Shaping an antibody interface against CD47

How can an antibody grip a surface on which charged and polar side chains surround only a little exposed hydrocarbon? This site on the leukocyte surface antigen CD47 posed that problem. Its strands and loops offered glutamates, threonines and an arginine, whose polar groups need new partners when they lose water, alongside a few leucines and a tyrosine.

The target sequence was: QLLFNKTKSVEFTFGNDTVVIPCFVTNMEAQNTTEVYVKWKFKGRDIYTFDGALNKSTVPTDFSSAKIEVSQLLKGDASLKMDKSDAVSHTGNYTCEVTELTREGETIIELKYRVVSWFSPNEHHHHHH

The starting antibody variable domains were: VH: QVQLQESGPGLVKPSETLSLTCTVSGFSISDQFWHWVRQAPGKGLEWLGVIHGTGRTHYNTPFTSRLTISVDTSKNQFSLKLSSVTAADTAVYYCARAHFGAFDHWGQGTLVTVSS VL: EIVLTQSPDFQSVTPKEKVTITCRASQSVVDDLHWYQQKPDQSPKLLIKHASTLESGIPSRFSGSGSGTDFTLTINSLEAEDAATYYCQQGFSSLITFGQGTKLEIK

Modelled complex:
């Protein structure tokens, strides 16, 4: 089984232009990205797929900014990057699924949005966002 | 209900090719990991190799020159060919499914005897 | 290659007693270590997956523990039907390996 450096959750704020959901495989053995398949899921739906045999990524329109850094994949880095515009409407549990020829693994990471309260003692200004 | 069943000749002559088929029922062979494991009489379990439903394979080091595992998705089957057999290849051969590193389904096993 | 060494190779035990079997890996497999039971003329049966998770349908007298290199299978109250050979297996590496087996007999 592929194993992961586990992350329970990540947070972002309105000030973050890009969101990164971490996924790190700790026992990667692949010598070429053609040996690797990556799938990201949200609410049981595929929202990013990389097929290494085809060297091809696929995203649905409501996750159009979603990508991984394929050049980092052989180091075990399958982290999902997306713009905050895609992230704000899609908080919740993400599943990173990695297949490497003959081994598979998955990990689950929660994406959280945090409202930053930075003015007035009564803490209500940011609710207009 | 996932079921695996080995089939093939129980007797093979030395230097010939051992050929077995595993028929999978109750589950699609696609997107799964299918293994061959053998056990010589009175001995332990020895992993031979794996095929993914897409046709990708990985073999145990001693077998890389002699072993071929293949898949036929239209028949929901995967197969083993072991060339240049000797008496040391006499064993019960199992097909199995792996799920996250564990073998959760096994065939009943088939004895193959290599006899001169 | 990850070598799995089981201990003991053979044990003769009395019903109702607690039995422990160990498996030592030559390098860390984290928790990617699984236990199987094999009765004569039968296929192996998965008992414990990922070091400590009991497979569905397996009696609760079976348990597994450990991580890294040292693992234990425990049978808390041996039944006569538990006479079998037990194997550990690692799935951490792309080269899958089994322990040499531990044969349990009933006195």
């Amino acid at each position: 089984q592929l194993l992961f450096n586990k992350t329970k959750s990540v947070e972002f704020t309105f000030g973050n232009d890009t969101v990164v959901i971490p996924c790190f495989v700790t026992n990667m053995e692949a010598q070429n990205t053609t040996e690797v398949y990556v799938k990201w899921k949200f609410k049981g739906r595929d929202i990013y797929t990389f097929d290494g045999a085809l060297n091809k990524s696929t995203v649905p329109t409501d996750f159009s900014s979603a990508k991984i850094e394929v050049s980092q994949l052989l180091k075990g880095d399958a982290s999902l990057k997306m713009d905050k515009s895609d992230a704000v409407s899609h908080t919740g549990n993400y599943t990173c699924e990695v297949t490497e020829l003959t081994r598979e693994g998955e990990t689950i990471i929660e994406l959280k949005y945090r409202v930053v309260s930075w003015f007035s003692p009564n803490e209500h200004h940011h609710h207009h966002h | 209900q996932v079921q695996l069943q080995e089939s093939g000749p129980g007797l093979v002559k030395p230097s010939e090719t051992l050929s077995l088929t595993c028929t999978v029922s109750g589950f699609s062979i696609s997107d799964q990991f299918w293994h061959w494991v053998r056990q010589a009489p009175g001995k332990g379990l020895e992993w031979l190799g794996v095929i993914h439903g897409t046709g990708r394979t990985h073999y145990n080091t001693p077998f890389t020159s002699r072993l071929t595992i293949s898949v036929d998705t239209s028949k929901n089957q995967f197969s083993l060919k072991l060339s240049s057999v000797t008496a040391a290849d006499t064993a019960v051969y199992y097909c199995a499914r792996a799920h996250f590193g564990a073998f959760d389904h096994w065939g009943q096993g088939t004895l193959v005897t290599v006899s001169s | 290659e990850i070598v799995l060494t089981q201990s003991p190779d053979f044990q003769s035990v009395t019903p109702k007693e607690k039995v422990t079997i160990t498996c030592r890996a030559s390098q860390s497999v984290v928790d990617d270590l699984h236990w199987y039971q094999q009765k004569p003329d039968q296929s192996p049966k998965l008992l414990i997956k990922h070091a400590s998770t009991l497979e569905s349908g397996i009696p609760s007298r079976f348990s597994g523990s450990g991580s890294g290199t040292d693992f234990t299978l425990t049978i808390n109250s041996l039944e006569a039907e538990d006479a079998a050979t037990y194997y550990c297996q690692q799935g951490f590496s792309s080269l899958i390996t089994f322990g040499q087996g531990t044969k349990l007999e009933i006195k």

All structures and binding effects described here were computed, and none was measured. Numbering is sequential along each chain. Antibody residues are labelled heavy or light, and unlabelled residues belong to CD47.

In the starting model, heavy F33, heavy V50 and heavy H58 gathered around the target's loop residue T102, while heavy F100 lay along the strand from E104 to E106. The light chain met the N-terminal Q1 and reached E29 and R103. Each candidate was made from the best design so far, and its mutations were carried forward only if predicted binding improved.

When introduced into this binder, heavy V50H impaired predicted binding. The valine had rested against T102, whereas the histidine variant could not be placed reliably. A larger, more polar ring may have fitted that space poorly.

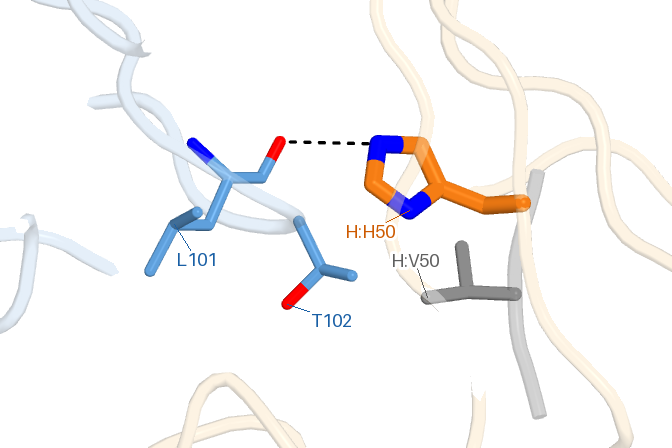
Heavy V50H is shown near target L101 and T102, with the old side chain gray, the new one orange and target residues blue. In every panel, a dashed line is a polar contact in that particular model; only those that persist from model to model count as bonds in the text.

With the starting design as the baseline, heavy H52F greatly raised predicted affinity. The histidine had made no steady contact, but phenylalanine settled against Y37 and T99, probably because its nonpolar ring suited the tyrosine ring and threonine methyl group. Contacts also formed elsewhere with L101 and T102, although hydrogen bonds to T34 and N27 disappeared. The mutation was kept.

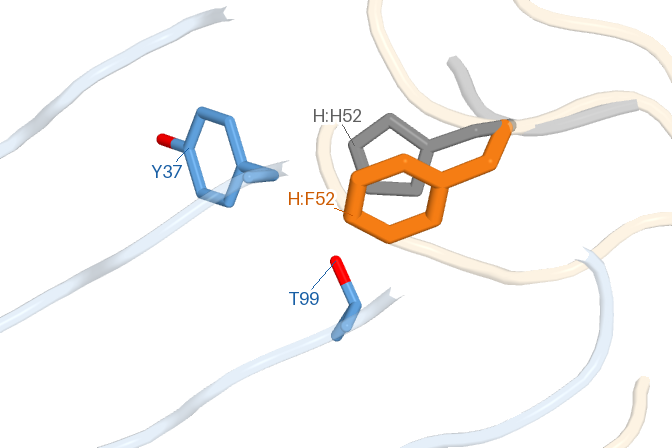
Heavy H52F is shown with target Y37 and T99, with the old binder laid onto the new pose.

For the candidate carrying heavy F33L and light S94K, predicted affinity was lower. Leucine retained the phenylalanine's neighbours, T99, T102 and E104, and lysine added a salt bridge to E35. That charge pair may not have repaid the cost of removing water or the leucine's smaller surface.

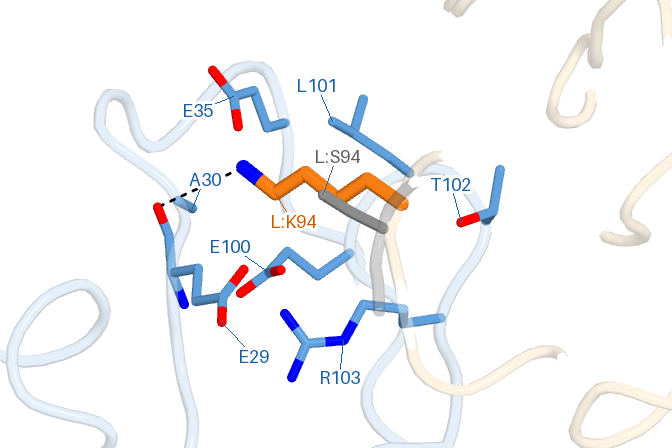
Light S94K is shown among target residues including E29, E35 and L101.

Introducing heavy F33Q with light I96E severely impaired modelled binding. Both original side chains had touched T102, and the candidate had no dependable pose. Placing an amide and a charge there plausibly spoiled a nonpolar seat for the target loop.

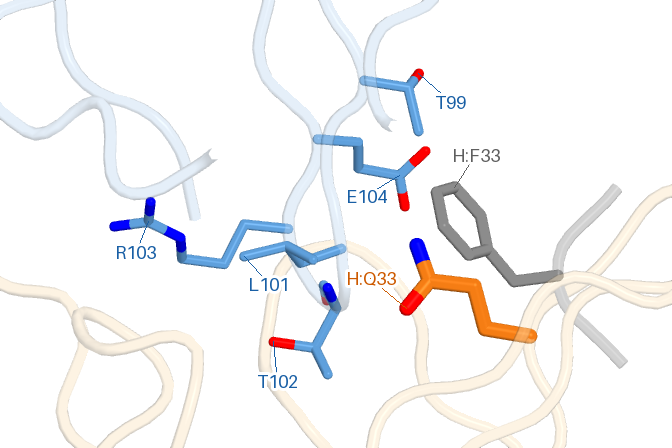
Heavy F33Q is shown near target T99, T102 and E104.

Against the best design so far, heavy H58Y with light G91Y sharply lowered predicted affinity. The histidine had contacted L101, and the glycine had shared a backbone hydrogen bond with Q1. Crowding by the tyrosines was one possible cause, but no trustworthy complex emerged to show it.

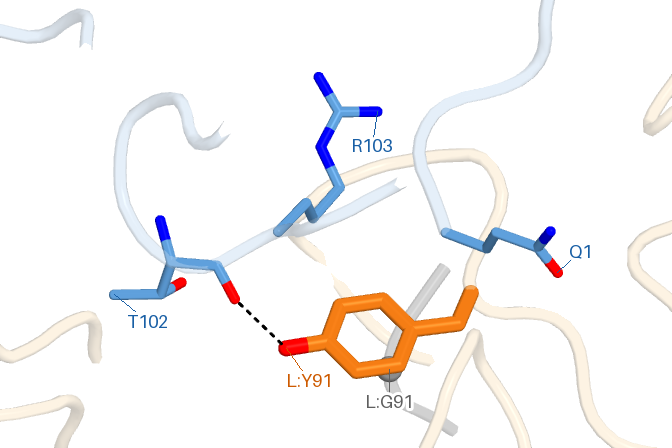
Light G91Y is shown with target Q1, T102 and R103.

The heavy G55T candidate had similar predicted affinity to the best design so far. Glycine had lacked a steady contact, and threonine only grazed A53, while heavy R56 lost its packing against E35. The mutation was not adopted.

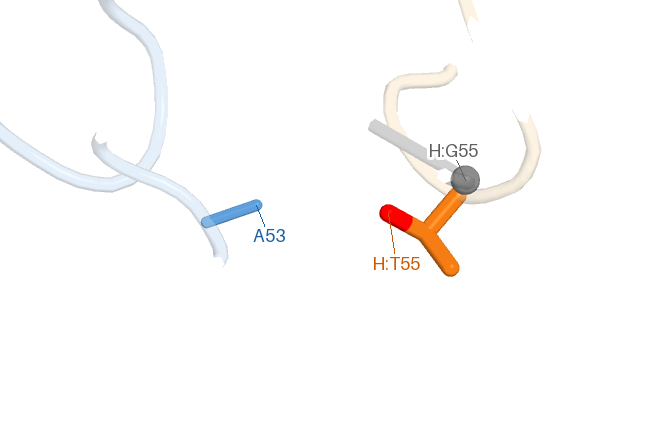
Heavy G55T is shown beside target A53.

Once introduced, heavy F33W and heavy F100Y greatly impaired predicted binding. Tryptophan reached further around the target loop and hydrogen-bonded to E104, but tyrosine lacked the phenylalanine's contacts with G105 and E106. Heavy F52 also lost Y37 and T99, suggesting that local gains came at the expense of the overall fit.

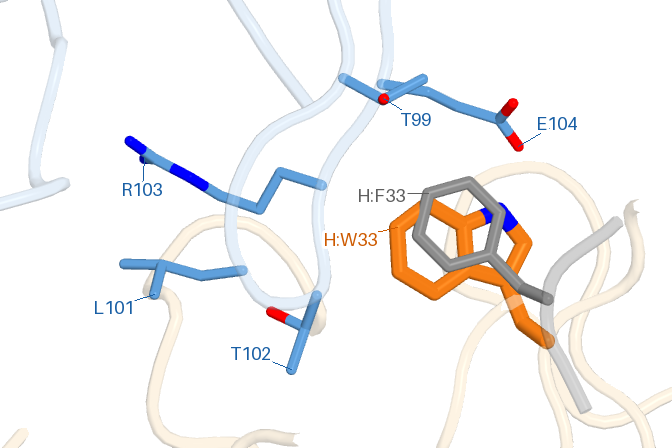
Heavy F33W is shown with target T99 and L101 through E104.

Relative to the same baseline, heavy T54Q with light G91H lowered computed affinity by a wide margin. The first merely traded a glancing contact with D51 for one with L54. The second preserved the backbone bond to Q1 and added hydrogen bonds to T102, yet light I96 lost its contact there. The histidine may have intruded on space the loop needed.

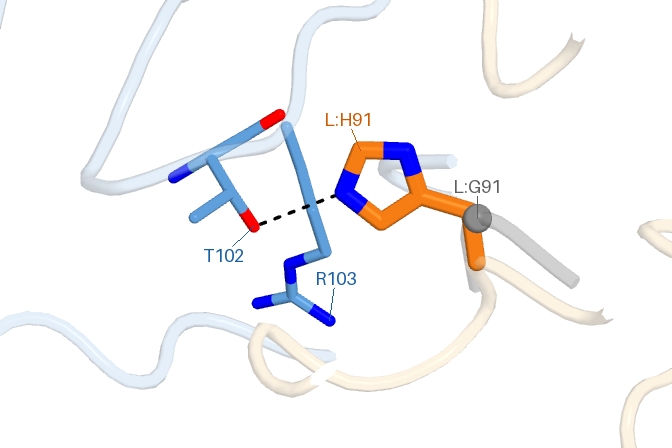
Light G91H is shown beside target T102 and R103.

For light D31T with light I96N, expected affinity was lower. Threonine gave up the aspartate's faint contact with Q1, and asparagine only brushed T102, where isoleucine had packed. Loss of nonpolar support for T102 was a plausible cause, though the mutations were not separated.

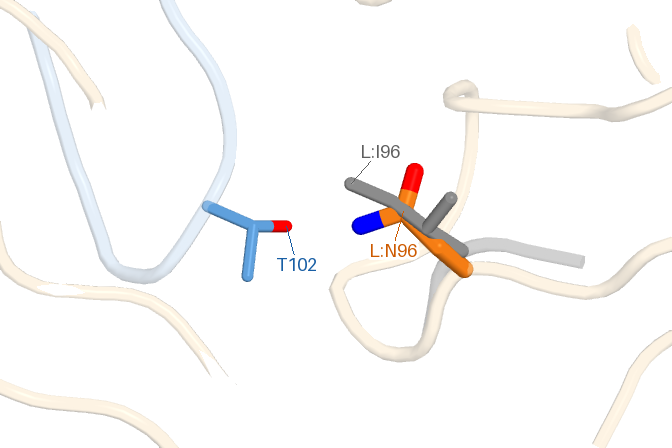
Light I96N is shown next to target T102.

When introduced together, heavy D31N and light S94P improved predicted binding. Asparagine exchanged a salt bridge with K39 for contact with Y37. Proline surrendered the serine's hydrogen bonds to E29 but nestled against E29, L101 and R103, keeping the backbone bond to T102. Closer shape matching or a stiffer antibody loop may have outweighed the polar losses. Both mutations were carried forward.

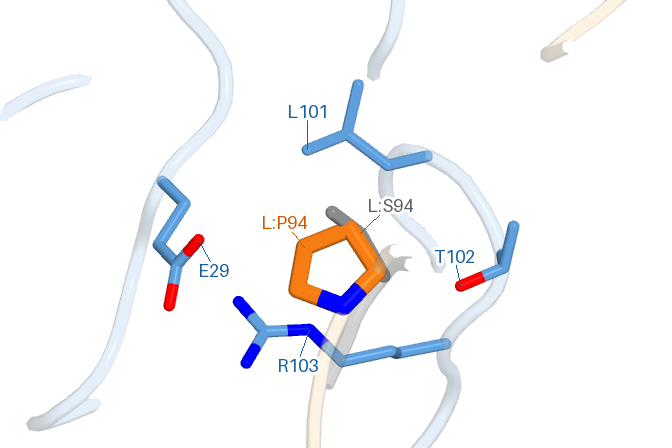
Light S94P is shown with target E29, L101, T102 and R103.

From this new baseline, heavy S30G with heavy G55T raised predicted affinity. Neither serine nor glycine at heavy position 30 contacted the target steadily, and threonine again just skimmed A53. Nearby, heavy R56 gained packing against T99, and heavy H58 gained a hydrogen bond to E35 and contact with L101, suggesting an indirect effect on loop shape. Heavy G55T alone had been neutral in a different background, so neither mutation could take sole credit. Both were kept.

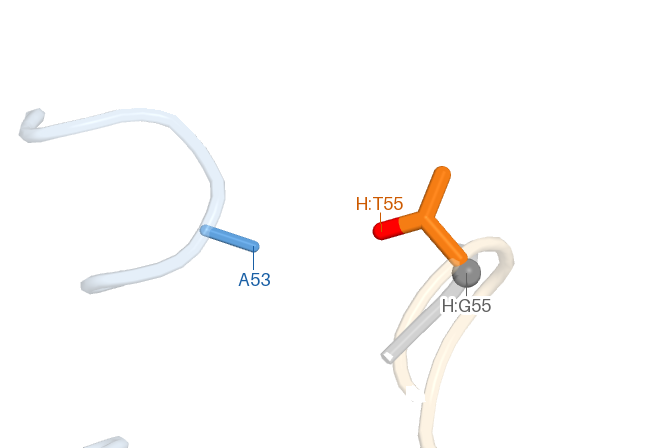
Heavy G55T is shown near target A53.

The candidate with heavy F52L and heavy R56K had far lower predicted affinity. Phenylalanine had covered Y37 and T99, while arginine had hydrogen-bonded to T99 and the backbones of E35 and L101. No reliable pose remained. Though conservative on paper, these swaps removed a flat ring and a branched hydrogen-bond donor, either of which may have mattered.

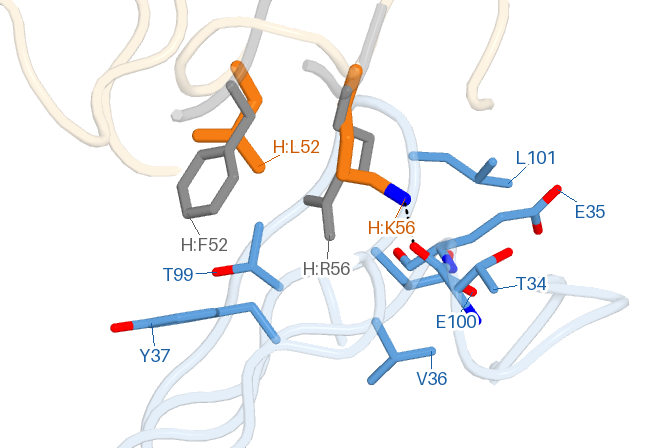
Heavy R56K and heavy F52L are shown near target E35, Y37, T99 and L101.

Placed in this binder, heavy F100M and light F92M had essentially no effect on predicted binding. The heavy-chain methionine still lay along E104 to E106, the light-chain one still met L3, and their backbone bonds to E104 and R103 survived. Flexible nonpolar side chains apparently could substitute for these rings, but the phenylalanines stayed.

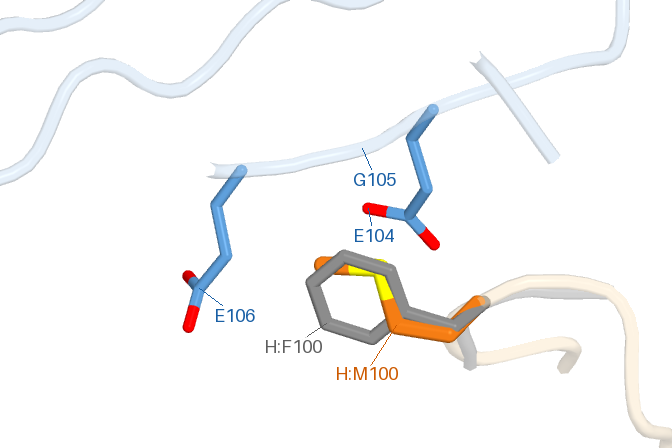
Heavy F100M is shown with target E104, G105 and E106.

Compared with the best design so far, heavy F52V with light D32Y steeply lowered modelled affinity. The pair replaced the ring facing Y37 and T99 and the aspartate bonded to the backbone of Q1. The resulting pose was uncertain, so either loss could have been responsible.

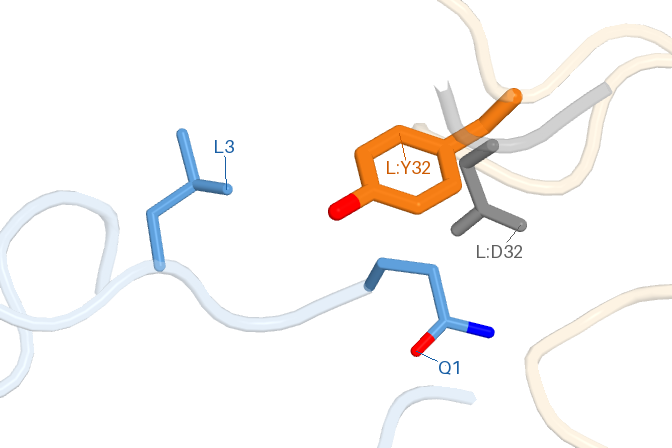
Light D32Y is shown near target Q1 and L3.

For light D31N with light P94S, predicted affinity was lower. Asparagine turned a faint contact with Q1 into a hydrogen bond, and serine recovered one to E29. However, the proline's packing against E29 and R103 vanished, heavy F52 left T99, and heavy H58 lost its bond to E35. This supported a role for the proline without isolating it.

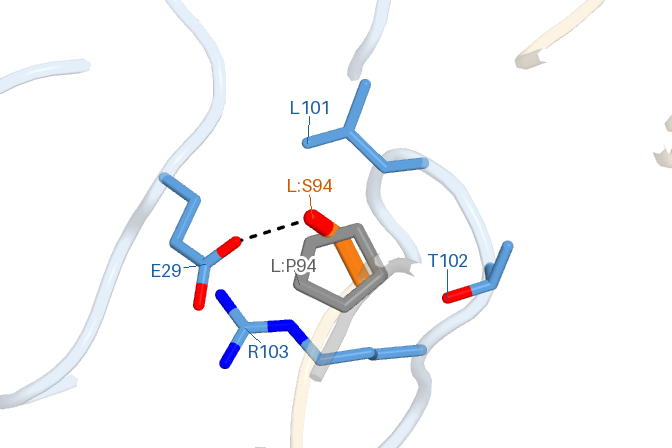
Light P94S is shown with target E29, L101, T102 and R103.

Introducing heavy F33H and heavy R56H impaired computed binding. Heavy H33 hydrogen-bonded to E104 but lost T102 and R103. Heavy H56 met V36, A53 and D51 in place of the arginine's partners E35, T99 and L101. Both changes seemed to loosen the hold on the central target loop.

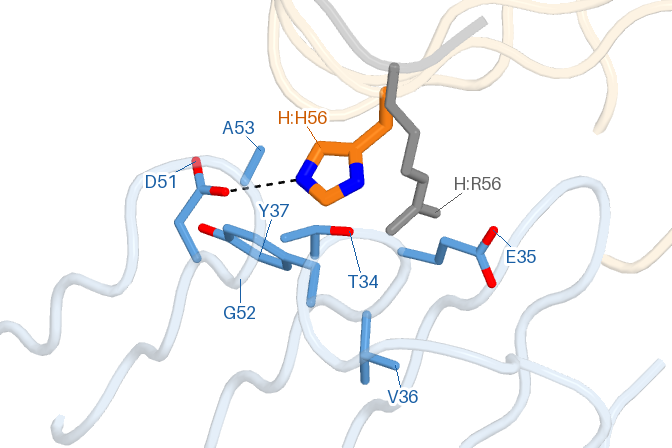
Heavy R56H is shown among target residues including E35, V36, D51 and A53.

With the best design so far as the baseline, heavy F52L with light P94Y greatly lowered predicted affinity. No convincing complex was obtained. Leucine may have covered Y37 and T99 less well than phenylalanine, and tyrosine may have been too large for the proline's place between E29, L101 and R103.

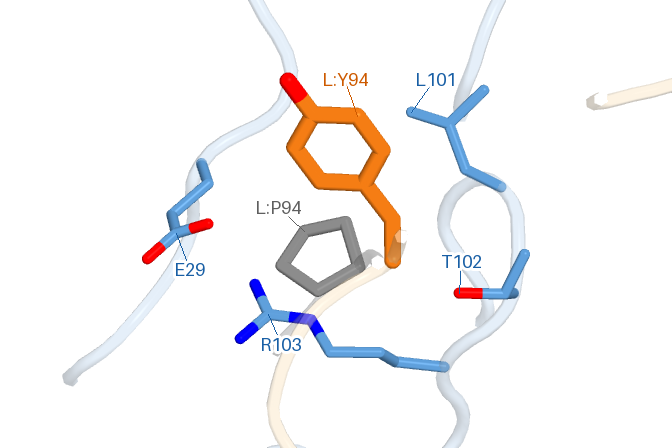
Light P94Y is shown near target E29, L101, T102 and R103.

The best design overall combined heavy S30G, heavy D31N, heavy H52F, heavy G55T and light S94P. Its predicted binding was far better than at the start, and its interface was modelled with confidence.

Its sequence was: VH: QVQLQESGPGLVKPSETLSLTCTVSGFSIGNQFWHWVRQAPGKGLEWLGVIFGTTRTHYNTPFTSRLTISVDTSKNQFSLKLSSVTAADTAVYYCARAHFGAFDHWGQGTLVTVSS VL: EIVLTQSPDFQSVTPKEKVTITCRASQSVVDDLHWYQQKPDQSPKLLIKHASTLESGIPSRFSGSGSGTDFTLTINSLEAEDAATYYCQQGFSPLITFGQGTKLEIK

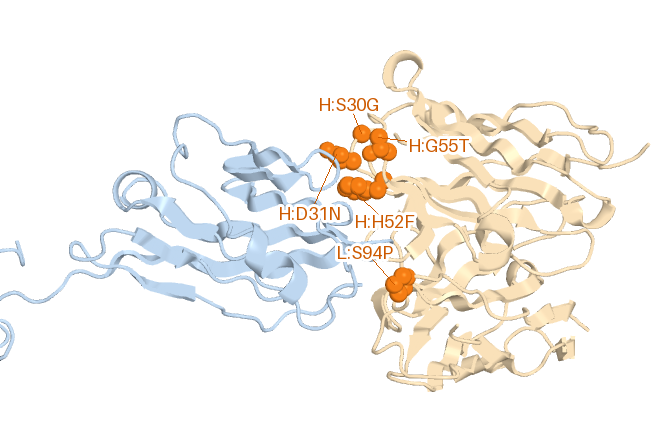
The whole final complex is shown with the target pale blue, the binder pale orange and side chains that differ from the start as orange spheres.

The predictions favored a snug, largely nonpolar surround for the target's L101 and T102, extended toward Y37. Phenylalanine at heavy position 52 had the clearest support. Phenylalanine at heavy 33, valine at heavy 50, isoleucine at light 96 and proline at light 94 were also preferred, although mostly on evidence from paired mutations. Heavy 100 and light 92 accepted either phenylalanine or methionine.

The favored polar contacts joined heavy R56 and heavy H58 to the E35 region, heavy N31 to Y37, and light D32, light H50 and the backbone of light G91 to Q1. The predictions argued against bulk at light 91, smaller aliphatic side chains at heavy 52, and polar replacements around T102. Above all, they discouraged adding a hydrogen bond or salt bridge at the expense of existing packing.